User: The target is the ribonuclease VapC: MYLLDTNVISELRKPQADANVVSWAKSVIAPRLYISAITLKELETGVLRMERRDPAQGKLLRSWLTRHVMPAFEARILPVDAAVALRCASLHVPDQANQSDALIAATALVHGLTVVTRNVGDFQSSGVALINPWEQ
The starting design is a 94-residue minibinder: MSERERDLREAEELAEQARRIVESGTEDNIALVYALLGEISEKVELTEEQMEAIRKFLEKYGEKAFETAEDMIALFGGDPEELRAMKRLAEKVR

Modelled complex:
């Protein structure tokens, strides 16, 4: 069971997505793929920024988010609940971690998921299981 | 605004996106534009100008955009009817 970071989802939108990432994603069935509410927030933030910078392109990204991503993950968007918050706190002690990365790692630890990301270094200290599909 | 008026406006906006992509060469959204054009072409009749814009877009990007849409459906479990609508659009503008 896998928790996808924002960079994986953004890569898979591209027509020239990295072949290793595409091959990895095709090797896994969709019901085993999850995203965090934090990842959804990051995707929405990117859409909002594009809508301000270039409204025509922003409309396309909005359509992608609402018509493809949201329906695909509707039951598999994991919340930041009390269990996740408590686990996230343990990742900030003794050393402060990046807040978004810690919340994603905590979500994965609470649910027994493997984090899929290009940036494995951002998650190394958390002890979460990691896959970098760009390097397989 | 009526549903038909919204659909006609969407068709024109998508045709303009297709023209912009051909002019700029920016490929980031070719699969999405093609899929949305396929969907809207089933709801409204396209003008000759819109069909010409779509034809030029498909000549340049149709194969790559279709393959990308196939990959999206395989990865996210999307509706294969989107692919069929895309094929029907390609036949309409040929």
């Amino acid at each position: 069971m896998y928790l996808l970071d924002t960079n994986v989802i953004s890569e898979l939108r591209k027509p020239q997505a990295d072949a290793n990432v595409v091959s990895w994603a095709k090797s896994v069935i969709a019901p085993r793929l999850y995203i965090s509410a934090i990842t959804l927030k990051e995707l929405e933030t990117g859409v909002l920024r594009m809508e301000r910078r270039d409204p025509a392109q922003g409309k396309l990204l909005r359509s992608w988010l609402t018509r493809h991503v949201m329906p695909a993950f509707e039951a598999r968007i994991l919340p930041v609940d009390a269990a996740v918050a408590l686990r996230c706190a343990s990742l900030h002690v003794p050393d402060q971690a990046n807040q978004s990365d810690a919340l994603i790692a905590a979500t994965a630890l609470v649910h027994g998921l493997t984090v899929v990301t290009r940036n494995v270094g951002d998650f190394q200290s958390s002890g979460v299981a990691l896959i970098n599909p760009w390097e397989q | 605004m009526s549903e038909r008026e919204r659909d006609l406006r969407e068709a024109e906006e998508l045709a303009e996106q297709a023209r912009r992509i051909v002019e700029s060469g920016t490929e980031d959204n070719i699969a999405l534009v093609y899929a949305l054009l396929g969907e809207i072409s089933e709801k409204v009749e396209l003008t000759e100008e819109q069909m010409e814009a779509i034809r030029k877009f498909l000549e340049k990007y149709g194969e790559k955009a279709f393959e990308t849409a196939e990959d999206m459906i395989a990865l996210f479990g999307g509706d294969p009817e989107e692919l069929r609508a895309m094929k029907r659009l390609a036949e309409k503008v040929r």
Where does it sit?

Reply: It covers a mostly helical site, with the target's hydrophobic L12, L60, W64 and F73 alongside its charged R13, K26, K59 and R67. The binder contributes its first three helices and the loop after helix 1. All structures and binding effects here are computed, and however plausible, none is measured.

User: What does N29R in the binder's loop do?

Reply: Predicted binding is far weaker. N29 hydrogen-bonds to the target's R13 and Q57 and rests against L60, whereas the variant cannot be placed reliably. A long, positive side chain probably fits poorly beside the target's R13.

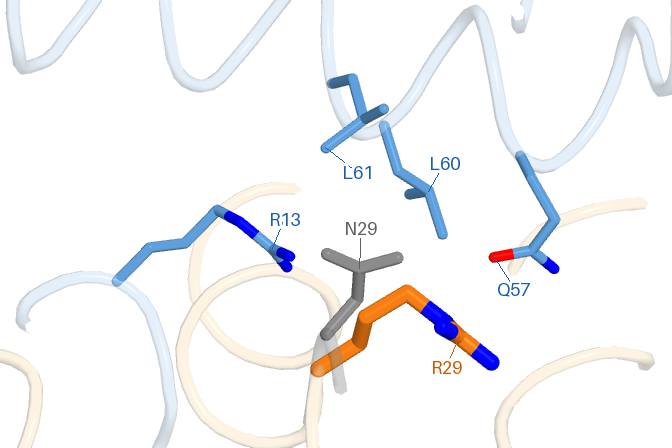
N29R, with the old side chain gray, the new one orange, and target R13, Q57, L60 and L61 blue. These views use one predicted model apiece and draw its polar contacts as dashes; only those that persist from model to model count as bonds in the text.

User: What about Q17I in helix 1?

Reply: Predicted binding is essentially unchanged. Isoleucine keeps glutamine's contacts with the target's A56 and L60 but cannot hydrogen-bond to Q57. Binder E10 gains a salt bridge to target K59, perhaps offsetting that loss. The edit is not kept.

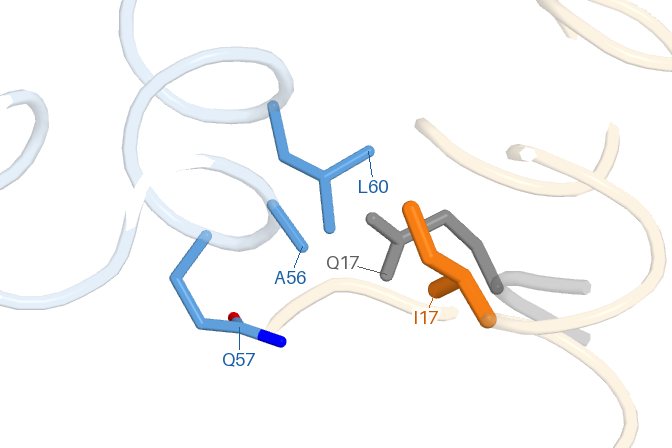
Q17I with target A56, Q57 and L60.

User: And E13W, on the same helix?

Reply: It performs about like the start in silico, so E13 stays. Tryptophan trades a salt bridge with target K59 for packing against A56, K59 and L60. Binder E10 picks up a bridge to that lysine, but binder Q17 and R20 lose their polar links to target Q57 and D54. The gains and losses may cancel.

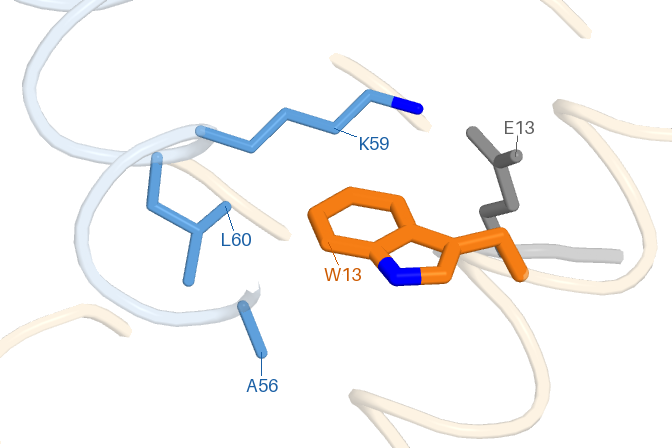
E13W beside target A56, K59 and L60.

User: How does L32F in helix 2 fare?

Reply: This variant is predicted to bind worse. Leucine lies against the target's L60 and W64, and with phenylalanine no dependable arrangement emerges. The rigid ring may be too bulky there.

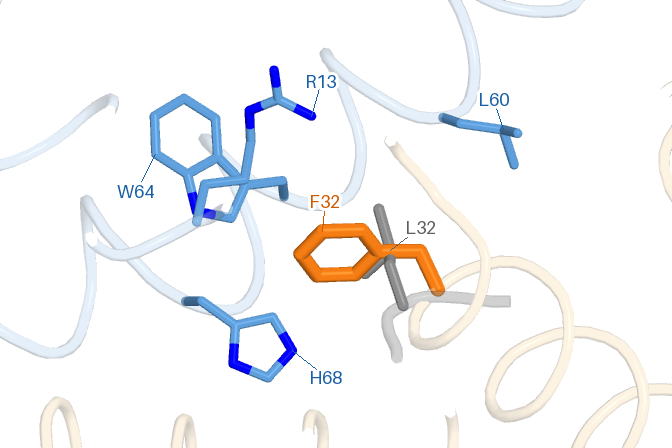
L32F with target R13, L60, W64 and H68.

User: What if I30W in helix 2 comes with F76H in helix 3?

Reply: The pair is far inferior by the score. I30 ordinarily touches target P15, while F76 nestles against target L12, A72 and F73. The variant's placement is uncertain. Polar histidine may suit that hydrophobic patch poorly, or tryptophan may crowd the target's loop, but their effects cannot be separated.

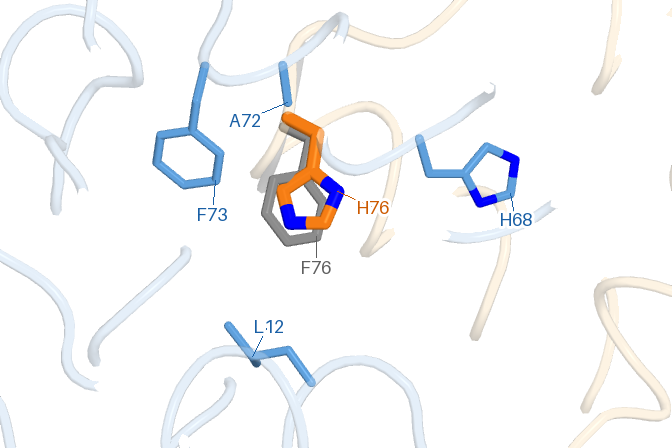
F76H with target L12, H68, A72 and F73.

User: What happens with L75A in helix 3?

Reply: It underperforms the start by a wide margin in silico. Leucine leans on the target's A25 and K26, and the alanine variant yields no trustworthy complex. A lone methyl group probably leaves that space underfilled.

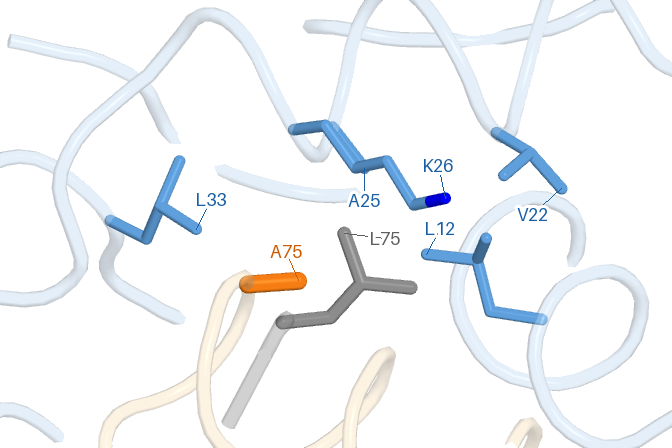
L75A near target L12, V22, A25 and K26.

User: And E13Y together with E82I in helix 4?

Reply: Predicted binding is reduced, so the start remains the best design so far. The edits remove one glutamate that pairs with target K59 and another that only grazes target H68. With no reliable structure, the cause is unclear, especially since E13W gives up the same salt bridge at no net cost.

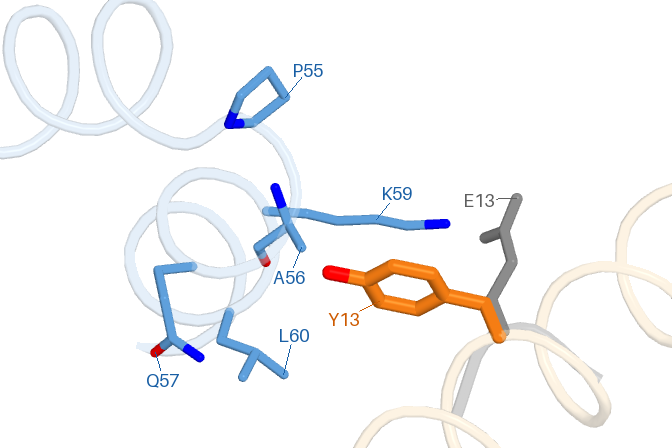
E13Y with target P55, A56, Q57, K59 and L60.

User: How about V33L in helix 2 with L75I?

Reply: Predicted binding is far stronger, making this the best design so far. Binder L33 meets target L60, as valine does. I75 keeps the target's A25 and K26 and also reaches L12. Elsewhere, binder E10 bridges to target K59, and binder L32 gains contact with target R13. A longer side chain at 33 and earlier branching at 75 may tighten the hydrophobic fit, though neither edit can be credited alone.

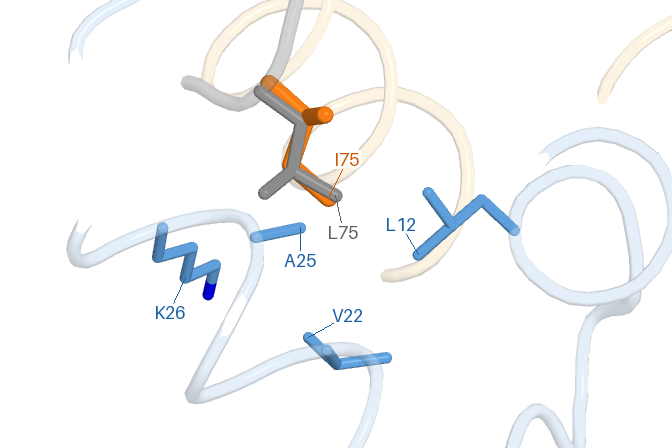
L75I with target L12, V22, A25 and K26.

User: On that background, what does D71Q in helix 3 do?

Reply: The two designs are about level by the score. Aspartate forms a salt bridge with target K26, while neutral glutamine touches target V22 instead, and binder M72 loses contact with target R13. The bridge seems dispensable here, but D71 stays.

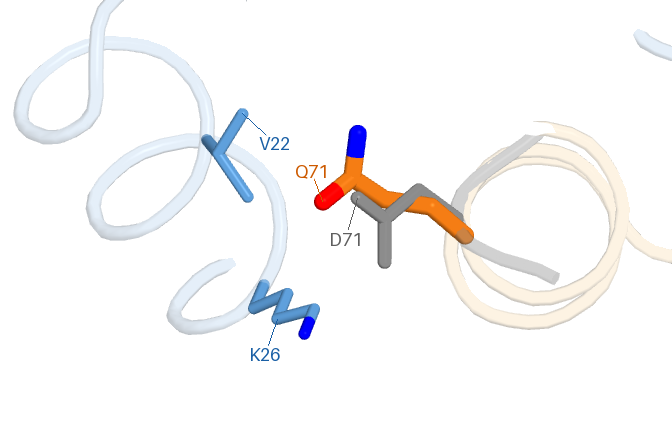
D71Q beside target V22 and K26.

User: What about L32I?

Reply: It outperforms the best design so far in silico and is carried forward. Both isomers touch the target's R13, L60 and W64, so the contacts do not explain the gain. Taken with L32F, this suggests that shape matters here as well as hydrophobicity.

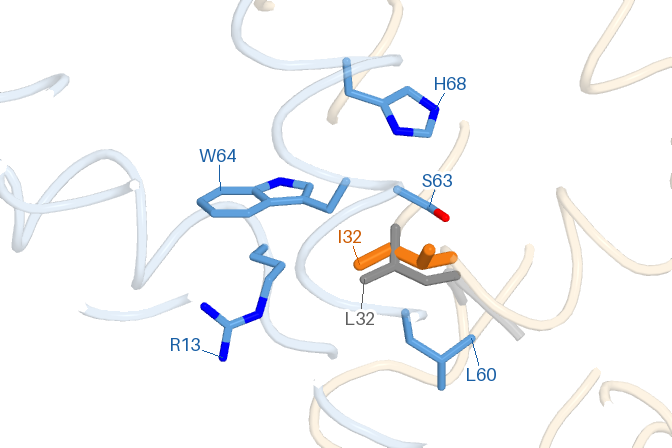
L32I with target R13, L60, S63, W64 and H68.

User: How does Q17I fare on this design?

Reply: Predicted binding is improved, and the edit is kept. Both residues lie against target A56 and L60. In this background glutamine already lacks its hydrogen bond to target Q57, so isoleucine may supply a more hydrophobic surface without the earlier sacrifice.

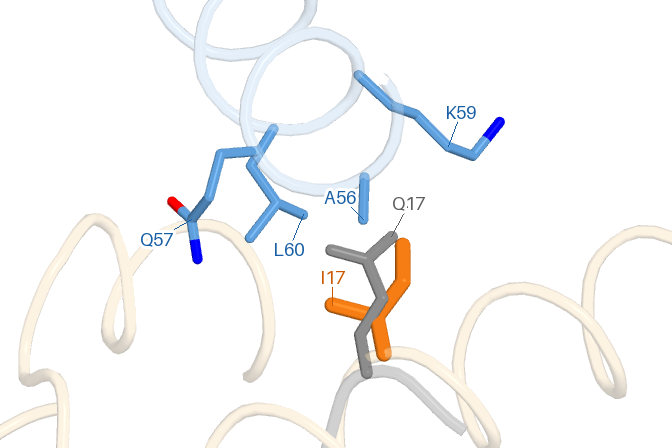
Q17I near target A56, Q57, K59 and L60.

User: And L14I in helix 1?

Reply: Predicted binding hardly moves, and L14 remains. Either side chain only brushes target K59, so the swap probably changes little at the interface.

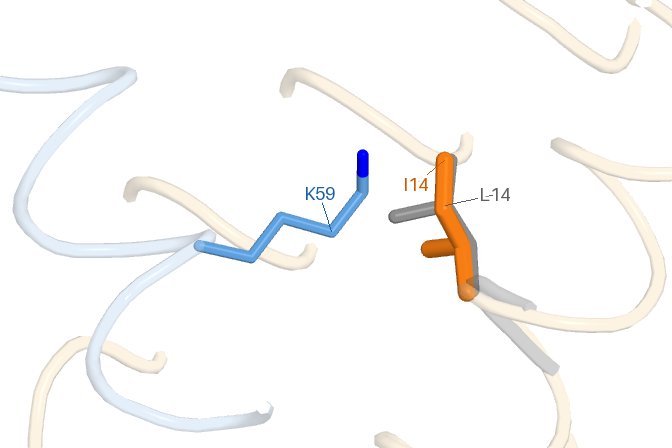
L14I beside target K59.

User: What does I17A do?

Reply: The variant is predicted to bind worse. Isoleucine covers the target's A56 and L60, whereas alanine makes no lasting contact and is presumably too short to reach them.

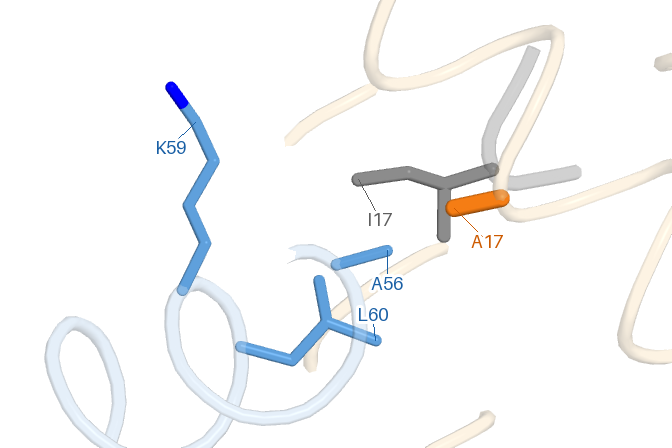
I17A with target A56, K59 and L60.

User: What about I17L combined with D71P?

Reply: That combination is inferior by the score and is dropped. Leucine retains contact with target A56 and L60, and proline exchanges the bridge to target K26 for contact with V22. Binder R20 gains a bridge to target D54, and binder N29 a contact with target L61. Proline may strain helix 3, since D71Q loses the same bridge harmlessly, but leucine could also be responsible.

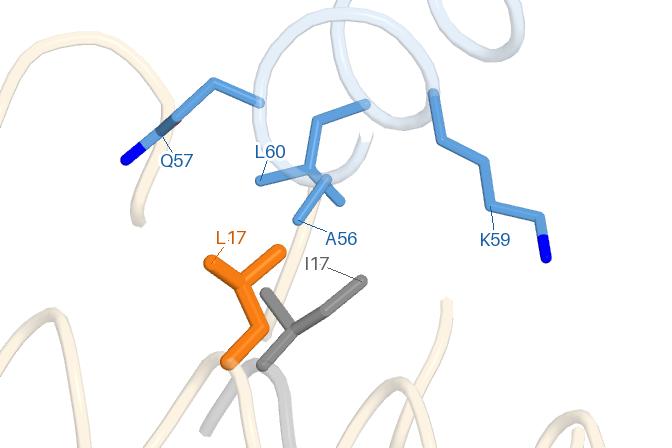
I17L with target A56, Q57, K59 and L60.

User: How do R20L in helix 1 and A35F in helix 2 fare together?

Reply: They give a variant predicted to bind better, which becomes the best design so far. Position 20 only skims target A56 either way. Alanine at 35 has no stable partner, but phenylalanine reaches target H68. Binder E82 loses its hydrogen bond to that histidine, while binder D28 gains contact with target K14. The added aromatic packing is a plausible cause, though no variant isolates it.

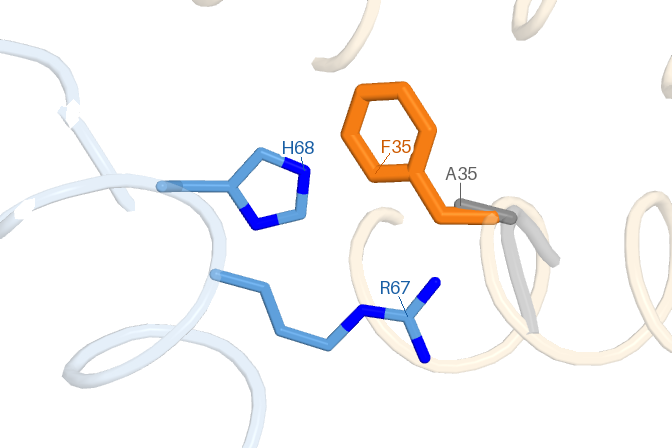
A35F beside target R67 and H68.

User: And N29D?

Reply: It underperforms in silico, so N29 stays. Aspartate still touches target L60, but a salt bridge to target R13 replaces asparagine's hydrogen bonds to R13 and Q57. With both charged replacements faring worse, the position seems to suit a neutral amide that can donate and accept hydrogen bonds.

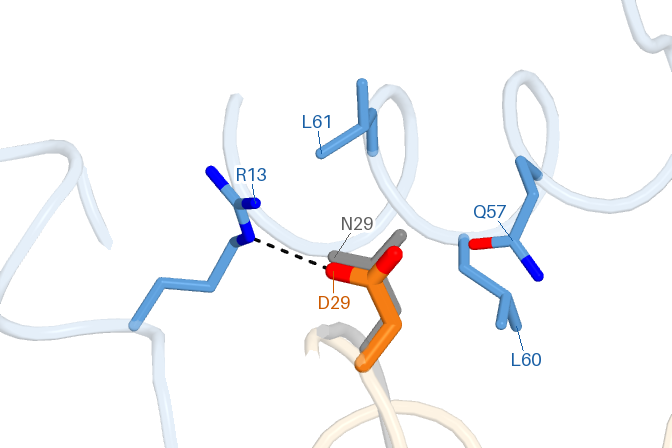
N29D with target R13, Q57, L60 and L61.

User: Which design is best overall?

Reply: The one carrying Q17I, R20L, L32I, V33L, A35F and L75I, which has a confidently modelled interface and is predicted to bind far better than the start: MSERERDLREAEELAEIARLIVESGTEDNIAILYFLLGEISEKVELTEEQMEAIRKFLEKYGEKAFETAEDMIAIFGGDPEELRAMKRLAEKVR

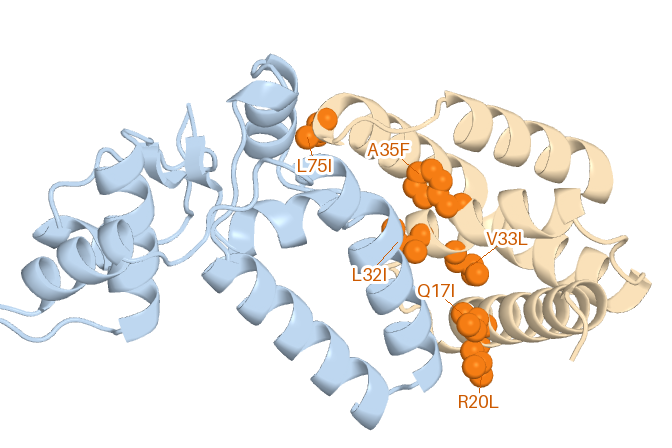
The final complex, with the target pale blue, the binder pale orange and side chains that differ from the start as orange spheres.

User: What does this target want from a binder?

Reply: The predictions favor branched aliphatic side chains around the target's L60: isoleucine at binder positions 17 and 32, and leucine at 33. They also favor hydrophobic I75 and F76 against the patch around target L12, and F35 against target H68, although the support for binder L33, F35, I75 and F76 comes from paired edits.

Among the polar positions, they favor asparagine at 29, linking target R13 and Q57. Binder E10 and E13 pair with target K59, E39 with target R67, and D71 with target K26, though the bridges from 13 and 71 appear replaceable.

The predictions argue against a charge at 29, phenylalanine at 32, and alanine at 17 or 75. More tentatively, since each comes with another edit, they discourage tryptophan at 30, proline at 71 and histidine at 76.